Scientist: What surface does this minibinder cover on its target, the Death on curing protein from Actinomycetes?

Colleague: A mostly helical patch, where hydrophobic side chains lie among charged ones. All the structures and outcomes discussed here are computed, and none is measured.

Scientist: The target sequence is: MRYLTAEEIISIGRRIVDENLNVRDFGLVASAAARPSTEAFGLDPYPTLPEKAAALLHSLTTSHPFTDGNKRVAFAVTDVFLKLNGARFDPAAEDELFATVLDIATHALDDVPAITKRIEPLIQAAN

The starting binder is: MSIAEKIIKRFDYKLIKGPNPLTYEEAKEEMKEAVQEAKDLGASEEDIQALKDKLAFILFMVRLR

Folding the sequences together gives this model.
């Protein structure tokens, strides 16, 4: 499993989404970066790639680590995380992916198991 | 500069840097026109697919604004 560091998340956001991306709270970026690899009581609370992606997507979307572009960065960074691990978001599922990110941002969809259920069918192998 | 690169630069100005950035629906229509332009100029099927993938990502970023 290849994980992204906080610095890599910021670099991806600036390269792919907004070259002027402004970090509001670096600690929130670092917390989001650490969440997919979190260990609790000797257990992996996010044992599958879709669960790890859901945790990352949720953290970046809702904790608001940037002054602007949090939804855009959250999606782009999570897609890169998937690609580093042999997968990607299905580009044909644009409407479903948009609805999911919006539901996370508005807290209509606010728990990692529910987010995982929404995104898992929208993730495909990237070769 | 490739056909794809020229088209992407045009969208950057219209979508981000211009005084009146396109709406999502306007950008979607411009994307369709850009893909047709690449076909008319004789771009390979591989280059057209790569262009489509890049433009789809840009369009999705516009949607998430």
């Amino acid at each position: 499993m290849r994980y992204l560091t906080a610095e890599e998340i910021i670099s991806i956001g600036r390269r792919i989404v907004d070259e002027n991306l402004n970090v509001r709270d670096f600690g929130l970026v670092a917390s989001a970066a650490a969440r997919p690899s979190t260990e609790a009581f000797g257990l992996d609370p996010y044992p599958t790639l879709p669960e790890k992606a859901a945790a990352l997507l949720h953290s970046l979307t809702t904790s608001h680590p940037f002054t602007d572009g949090n939804k855009r960065v959250a999606f782009a960074v999570t897609d890169v995380f998937l690609k580093l691990n042999g997968a990607r978001f299905d580009p044909a599922a644009e409407d479903e992916l948009f609805a999911t990110v919006l539901d996370i941002a508005t807290h209509a969809l606010d728990d990692v198991p529910a987010i995982t259920k929404r995104i898992e069918p929208l993730i495909q192998a990237a070769n | 500069m490739s056909i794809a690169e020229k088209i992407i630069k045009r969208f950057d100005y219209k979508l981000i840097k211009g005084p009146n950035p396109l709406t999502y629906e306007e950008a979607k229509e411009e994307m369709k026109e850009a893909v047709q332009e690449a076909k008319d100029l004789g771009a390979s099927e591989e280059d057209i697919q790569a262009l489509k993938d890049k433009l789809a990502f840009i369009l999705f970023m516009v949607r998430l604004r």

Call the best design so far the template. The first candidate is L64F, in binder helix 3, where leucine rests against target R72, F98 and V101. Would you keep it or drop it?

Colleague: Drop it; predicted binding suffers badly. No reliable pose emerges, so the new contacts are unknown. A rigid ring may be too bulky for the space leucine fills.

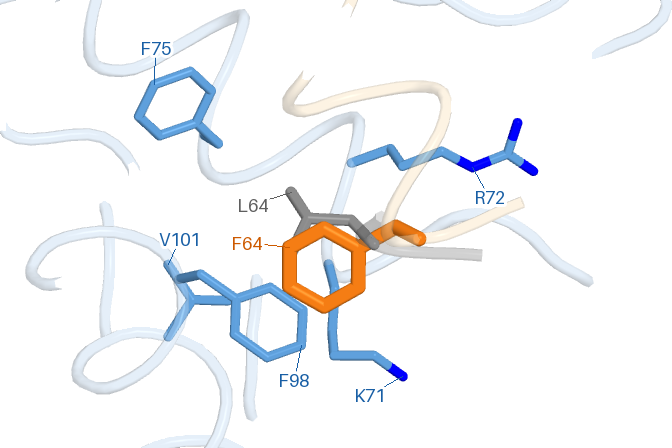
L64F near target R72, F98 and V101, with the old side chain gray, the new one orange and target residues blue. In every panel, a dashed line is a polar contact in that particular model; the text goes by what most predictions agree on, which may be fewer bonds.

Scientist: Also in helix 3, M61 lies against target R72. Does M61E make a better or a worse binder?

Colleague: A far worse one, by prediction, with no dependable placement. Glutamate might seem a natural partner for arginine, but methionine probably supplies nonpolar packing that a carboxylate cannot replace.

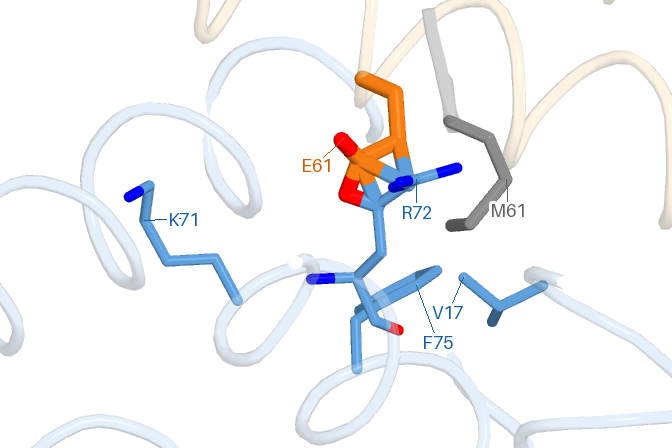
M61E beside target V17, K71, R72 and F75.

Scientist: L59, on the same helix, has no steady target contact. If the template acquires L59Y, which way does binding move?

Colleague: Sharply downward, most likely, and the pose becomes uncertain. The contacts don't explain this, though tyrosine could disturb the binder's own packing.

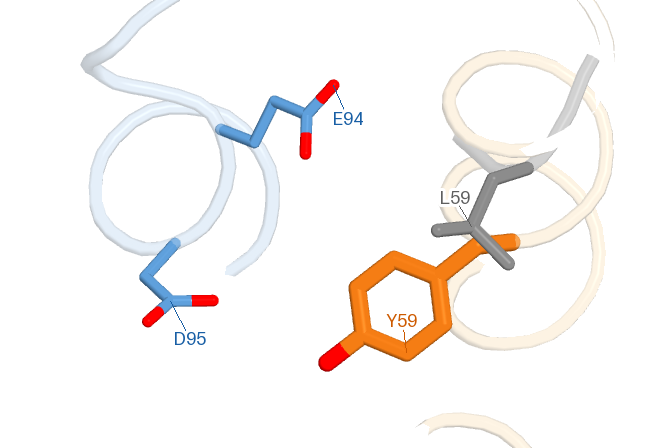
L59Y with target E94 and D95.

Scientist: R63, in helix 3, forms salt bridges with target E94 and D95 and leans on F98. Evaluate R63F: better, worse or equivalent?

Colleague: Much worse in the predictions, which find no convincing complex. Phenylalanine forfeits the salt bridges and presumably sits poorly beside those acids.

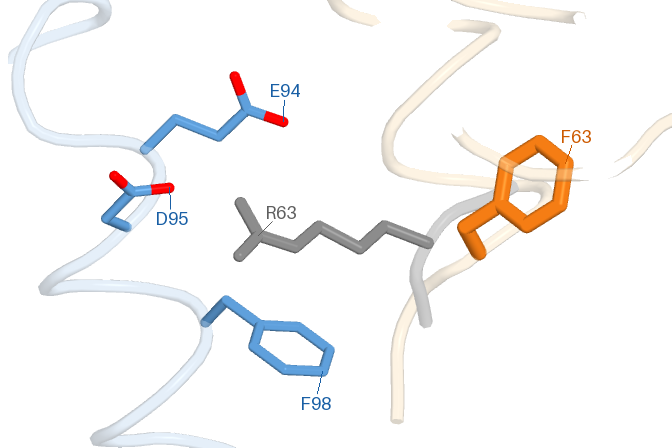
R63F laid onto the template's pose, near target E94, D95 and F98.

Scientist: Could L64K, replacing the leucine against target R72, F98 and V101, cost the binder some grip?

Colleague: Yes, the modelled grip loosens greatly, leaving no trustworthy pose. Lysine would bring a positive charge into a largely nonpolar site next to target K71 and R72, which probably repel it.

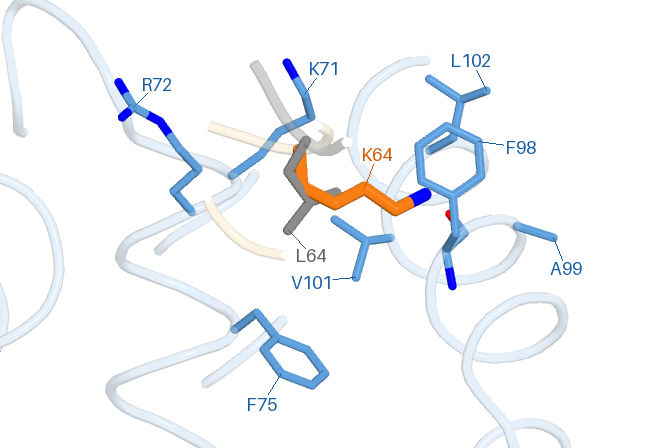
L64K overlaid on the template's pose, among target residues including K71, R72, F98 and V101.

Scientist: In helix 3, F60 nestles against target F75, E94, L97 and F98, while binder R63 pairs with target E94 and D95. Keep or drop F60I/R63N?

Colleague: Either way; predicted binding hardly shifts, so the template stays. The pose differs, however. I60 now meets target I16, V17, R72 and F75, and N63 hydrogen-bonds to the backbone of target I16. These contacts may offset the lost ones, so the tie says little about either mutation in the original pose.

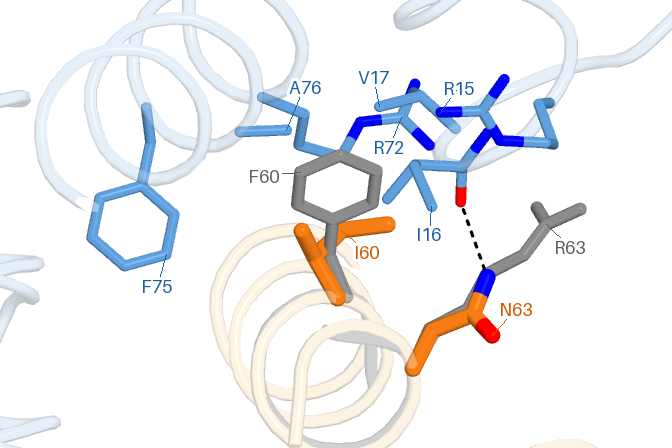
F60I/R63N with the old binder laid onto the new pose, near target I16, V17, R72 and F75.

Scientist: F57, in helix 3, touches target I16 and A76, and binder L64 touches target R72, F98 and V101. Is F57K/L64E a better or a worse binder?

Colleague: It is predicted to be far worse, with no credible docking. Putting charges at hydrophobic contacts is the likely cause, but this candidate cannot separate the two mutations.

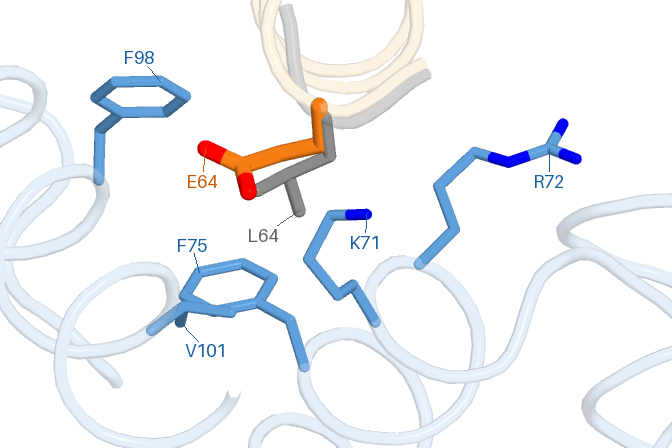
L64E from this candidate, laid onto the template's pose near target K71, R72, F98 and V101.

Scientist: Suppose R63Y/L64S replaces both the arginine bridging target E94 and D95 and the leucine against target F98 and V101. Where does binding go?

Colleague: Steeply downward, the predictions suggest, and the binder has no clear position. Tyrosine lacks the charge and serine the nonpolar bulk, so either loss could be responsible.

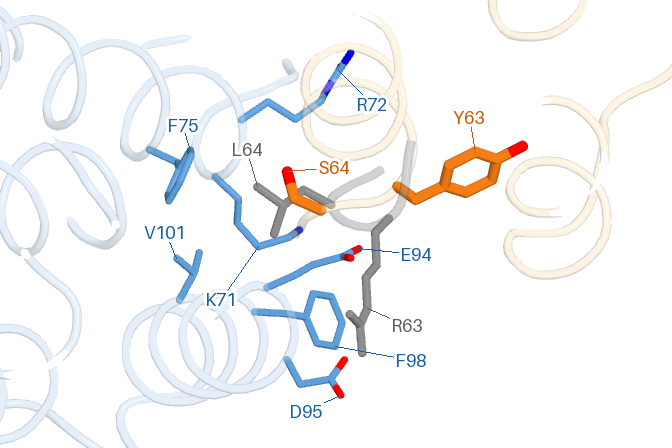
R63Y/L64S placed on the template's pose, near target R72, E94, D95, F98 and V101.

Scientist: Evaluate F60Y, which adds a hydroxyl to the ring lying against target F75, E94, L97 and F98.

Colleague: A much worse binder, as computed, without a reliable pose. This mostly hydrophobic pocket may offer the hydroxyl neither room nor a well-placed hydrogen-bond partner.

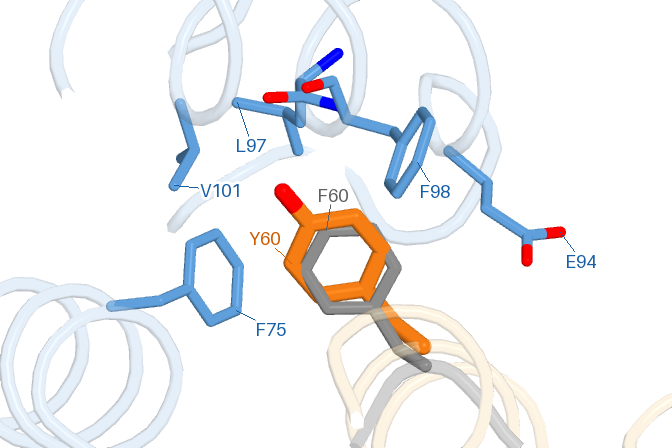
F60Y among target F75, E94, L97, F98 and V101.

Scientist: F60L removes that ring from target F75, E94, L97 and F98 altogether. Could it cost some grip?

Colleague: No, the predicted grip tightens, and this becomes the template. Leucine keeps the same neighbours. Elsewhere, binder Y24 gains packing against target E94, and binder D53 forms a salt bridge with target R88 and touches P91. A smaller hydrophobic side chain may let the helix settle more snugly.

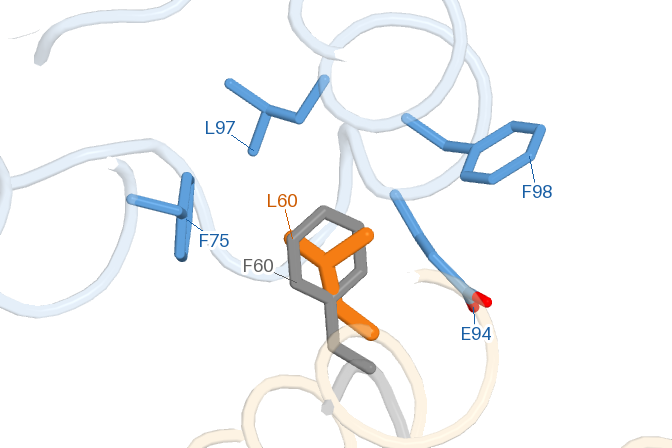
F60L against target F75, E94, L97 and F98.

Scientist: E33, in helix 2, makes no lasting contact with the target. Would you keep E33K?

Colleague: Either way; computed binding stays comparable, and it isn't carried forward. Lysine also stays clear of the target, which probably explains why reversing the charge matters little. Binder M61 loses its contact with target F75 at no evident cost.

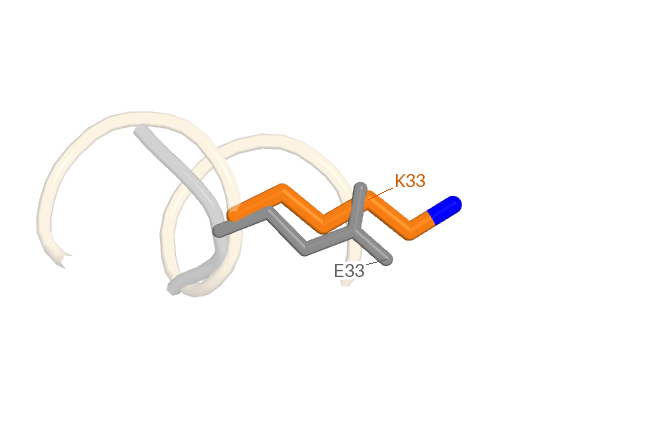
E33K, with no target residue close enough to be drawn.

Scientist: In this template, L64 contacts target K71, R72, F98 and V101. Does L64E alone make the binder better or worse?

Colleague: Far worse, by prediction, with no settled pose. The nearby positive charges apparently cannot compensate for lost hydrophobic packing. Since both lysine and glutamate fare badly, burying either charge seems costly here.

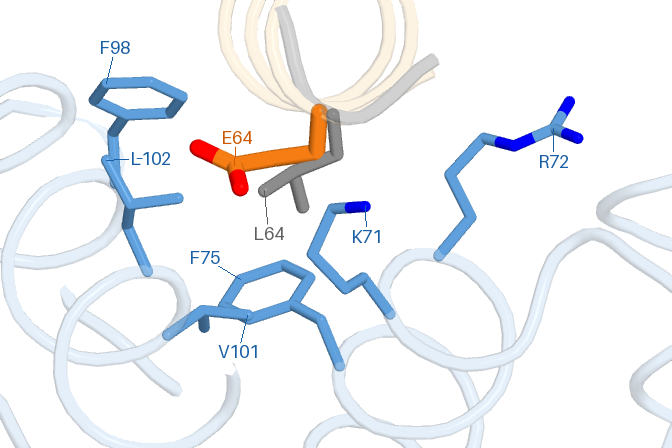
L64E superimposed on the template's pose, near target K71, R72, F75, F98 and V101.

Scientist: M61 now rests on target R72 and F75, while binder R63 bridges target E94 and D95 and touches F98. Which way would M61V/R63F move binding?

Colleague: Far downward, most likely; the complex is left undefined. R63F alone is damaging in the starting design and may suffice here. Valine is shorter than methionine and less suited to a helix, but its share is unknown.

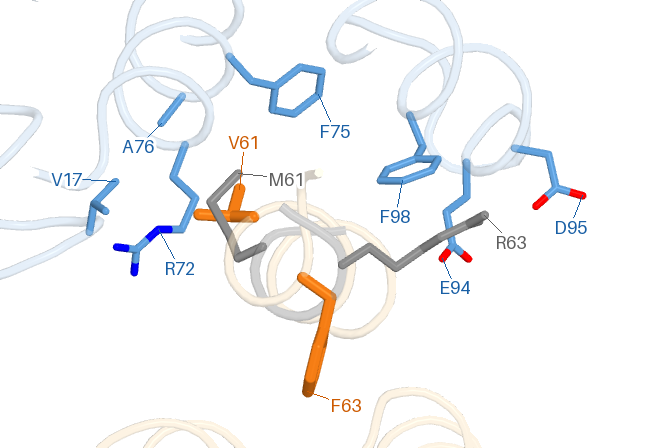
M61V/R63F laid onto the template's pose, near target R72, F75, E94, D95 and F98.

Scientist: Binder I16, in helix 1, only grazes target V17, and binder A43, in a loop, has no steady contact. Evaluate I16Q/A43V.

Colleague: A better binder in the predictions, so both mutations join F60L in the template. Q16 brushes target I16, V17 and R72, while V43 still has no regular partner. Binder F57 gains packing on target D79 and binder L64 on target F75, although binder R63 stops packing against target E94 and keeps just its salt bridge there. Glutamine may suit this partly exposed edge, but neither mutation can be credited alone.

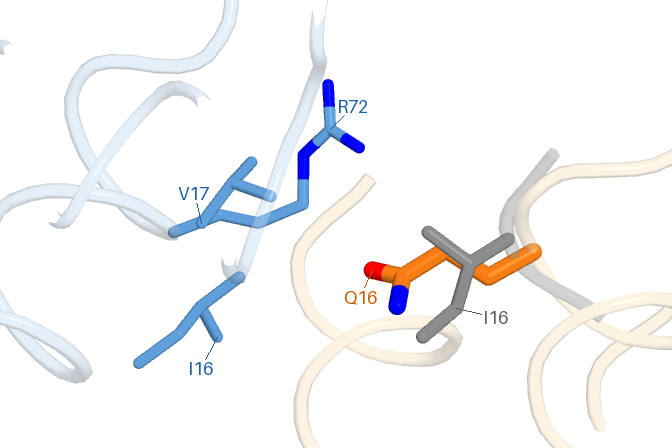
Binder mutation I16Q near target I16, V17 and R72.

Scientist: Could M61Q, changing the methionine that lies along target R72, loosen the grip?

Colleague: Yes, the expected grip weakens severely, and no dependable pose remains. Glutamine is uncharged and close to methionine in length, so together with M61E this suggests that the position needs nonpolar character.

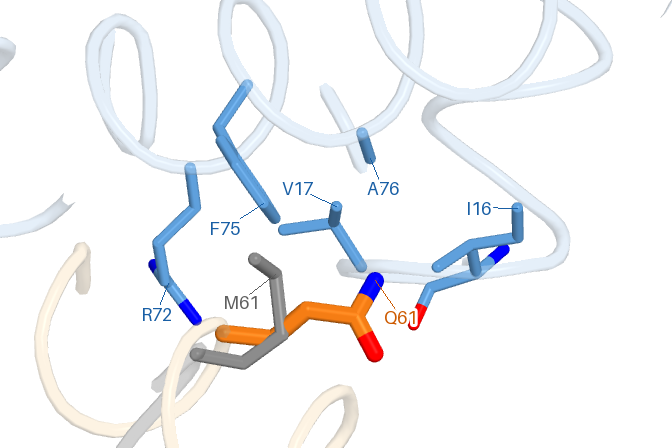
M61Q overlaid on the template's pose, near target I16, V17, R72, F75 and A76.

Scientist: R63 still pairs with target E94 and D95, and binder R65, in the terminal loop, leans on target R72. Keep or drop R63M/R65Y?

Colleague: Drop it; predicted binding falls a long way, with no trustworthy placement. Methionine cannot form the salt bridges, which is a plausible cause, though the tyrosine may contribute.

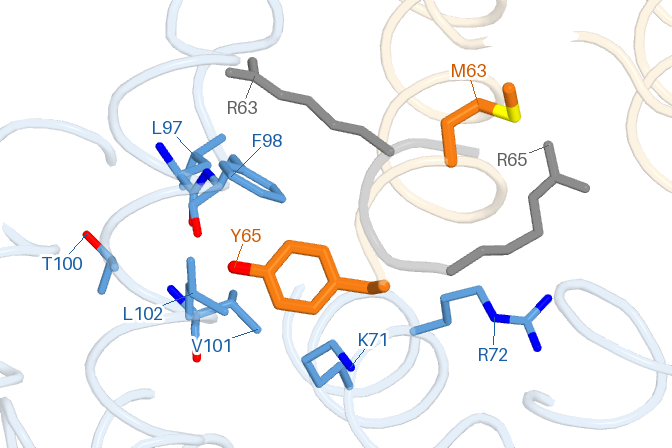
R63M/R65Y placed on the template's pose, near target K71, R72, F98 and V101.

Scientist: K17, in helix 1, hydrogen-bonds to the backbone of target I16. K17I/R63L replaces both it and the arginine facing target E94 and D95. Better or worse?

Colleague: Much worse, as modelled, and the binding geometry is unresolved. Neither new side chain can make polar contacts. Losing the arginine may be enough, so the cost of K17I remains unclear.

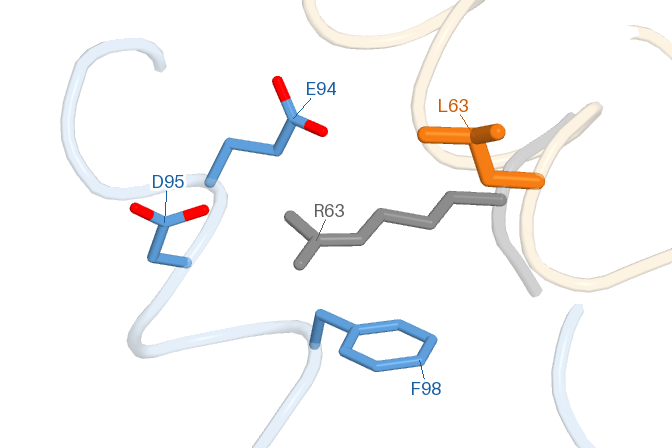
R63L from this candidate, laid onto the template's pose near target E94, D95 and F98.

Scientist: L15, in helix 1, has no persistent target contact. If the template acquires L15A, which way does binding move?

Colleague: Strongly upward, by prediction, and L15A is carried forward. Alanine has no steady contact either, but binder Q16 gains a hydrogen bond to the backbone of target I16, and binder K17 packs against target V17. Binder L59 loses a contact it has in the template, with target E94. Removing bulk may let helix 1 sit closer to the target.

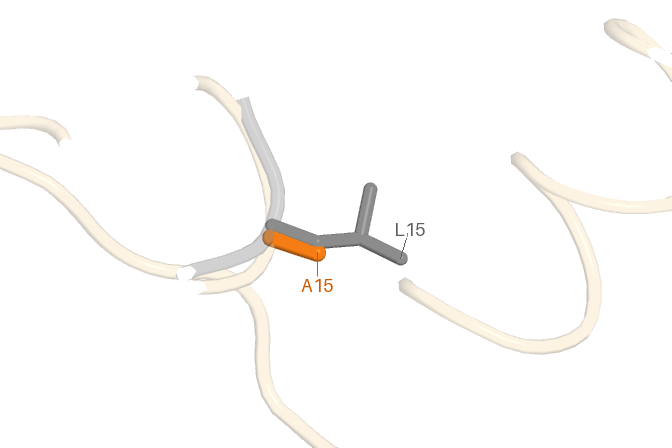
L15A, with no target residue near enough to show.

Scientist: Which design ranks highest overall?

Colleague: The one carrying L15A/I16Q/A43V/F60L. It is predicted to bind far better than the start, with a confidently modelled interface. Its sequence is: MSIAEKIIKRFDYKAQKGPNPLTYEEAKEEMKEAVQEAKDLGVSEEDIQALKDKLAFILLMVRLR

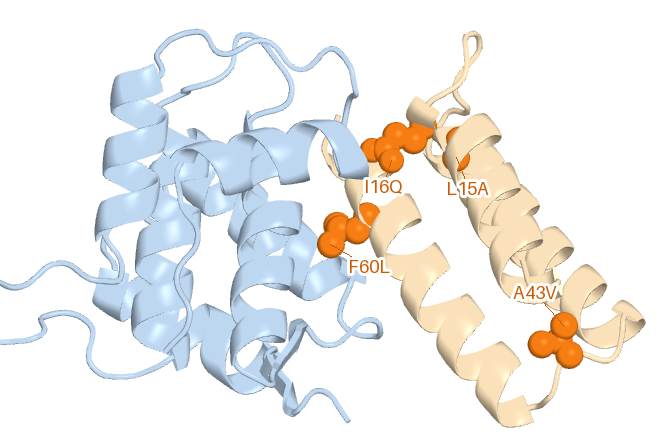
The whole final complex, with the target pale blue, the binder pale orange and the side chains that differ from the start as orange spheres.

Scientist: What does this target want from a binder?

Colleague: The predictions favor a hydrophobic face on helix 3, with closely matched side-chain sizes. Leucine at binder position 60 suits target F75, L97 and F98, and leucine at 64 suits the site around target R72, F98 and V101. Methionine at 61 covers target I16 and R72. Binder F57 lies against target F75, D79, F89 and P91, though no candidate changes it alone.

Around that core, they favor complementary polar groups, especially binder R63 facing target E94 and D95. Binder D53 pairs with target R88, binder Y24 hydrogen-bonds to target E94, and binder Q16 and K17 reach the target backbone around R15 and I16, apparently helped by a small residue at binder position 15.

They disfavor polar side chains at binder position 61, charge or an aromatic ring at 64, and tyrosine at 59 or 60. They also argue against replacing R63: the only candidate that does so without a large predicted loss also changes position 60 and adopts a different pose.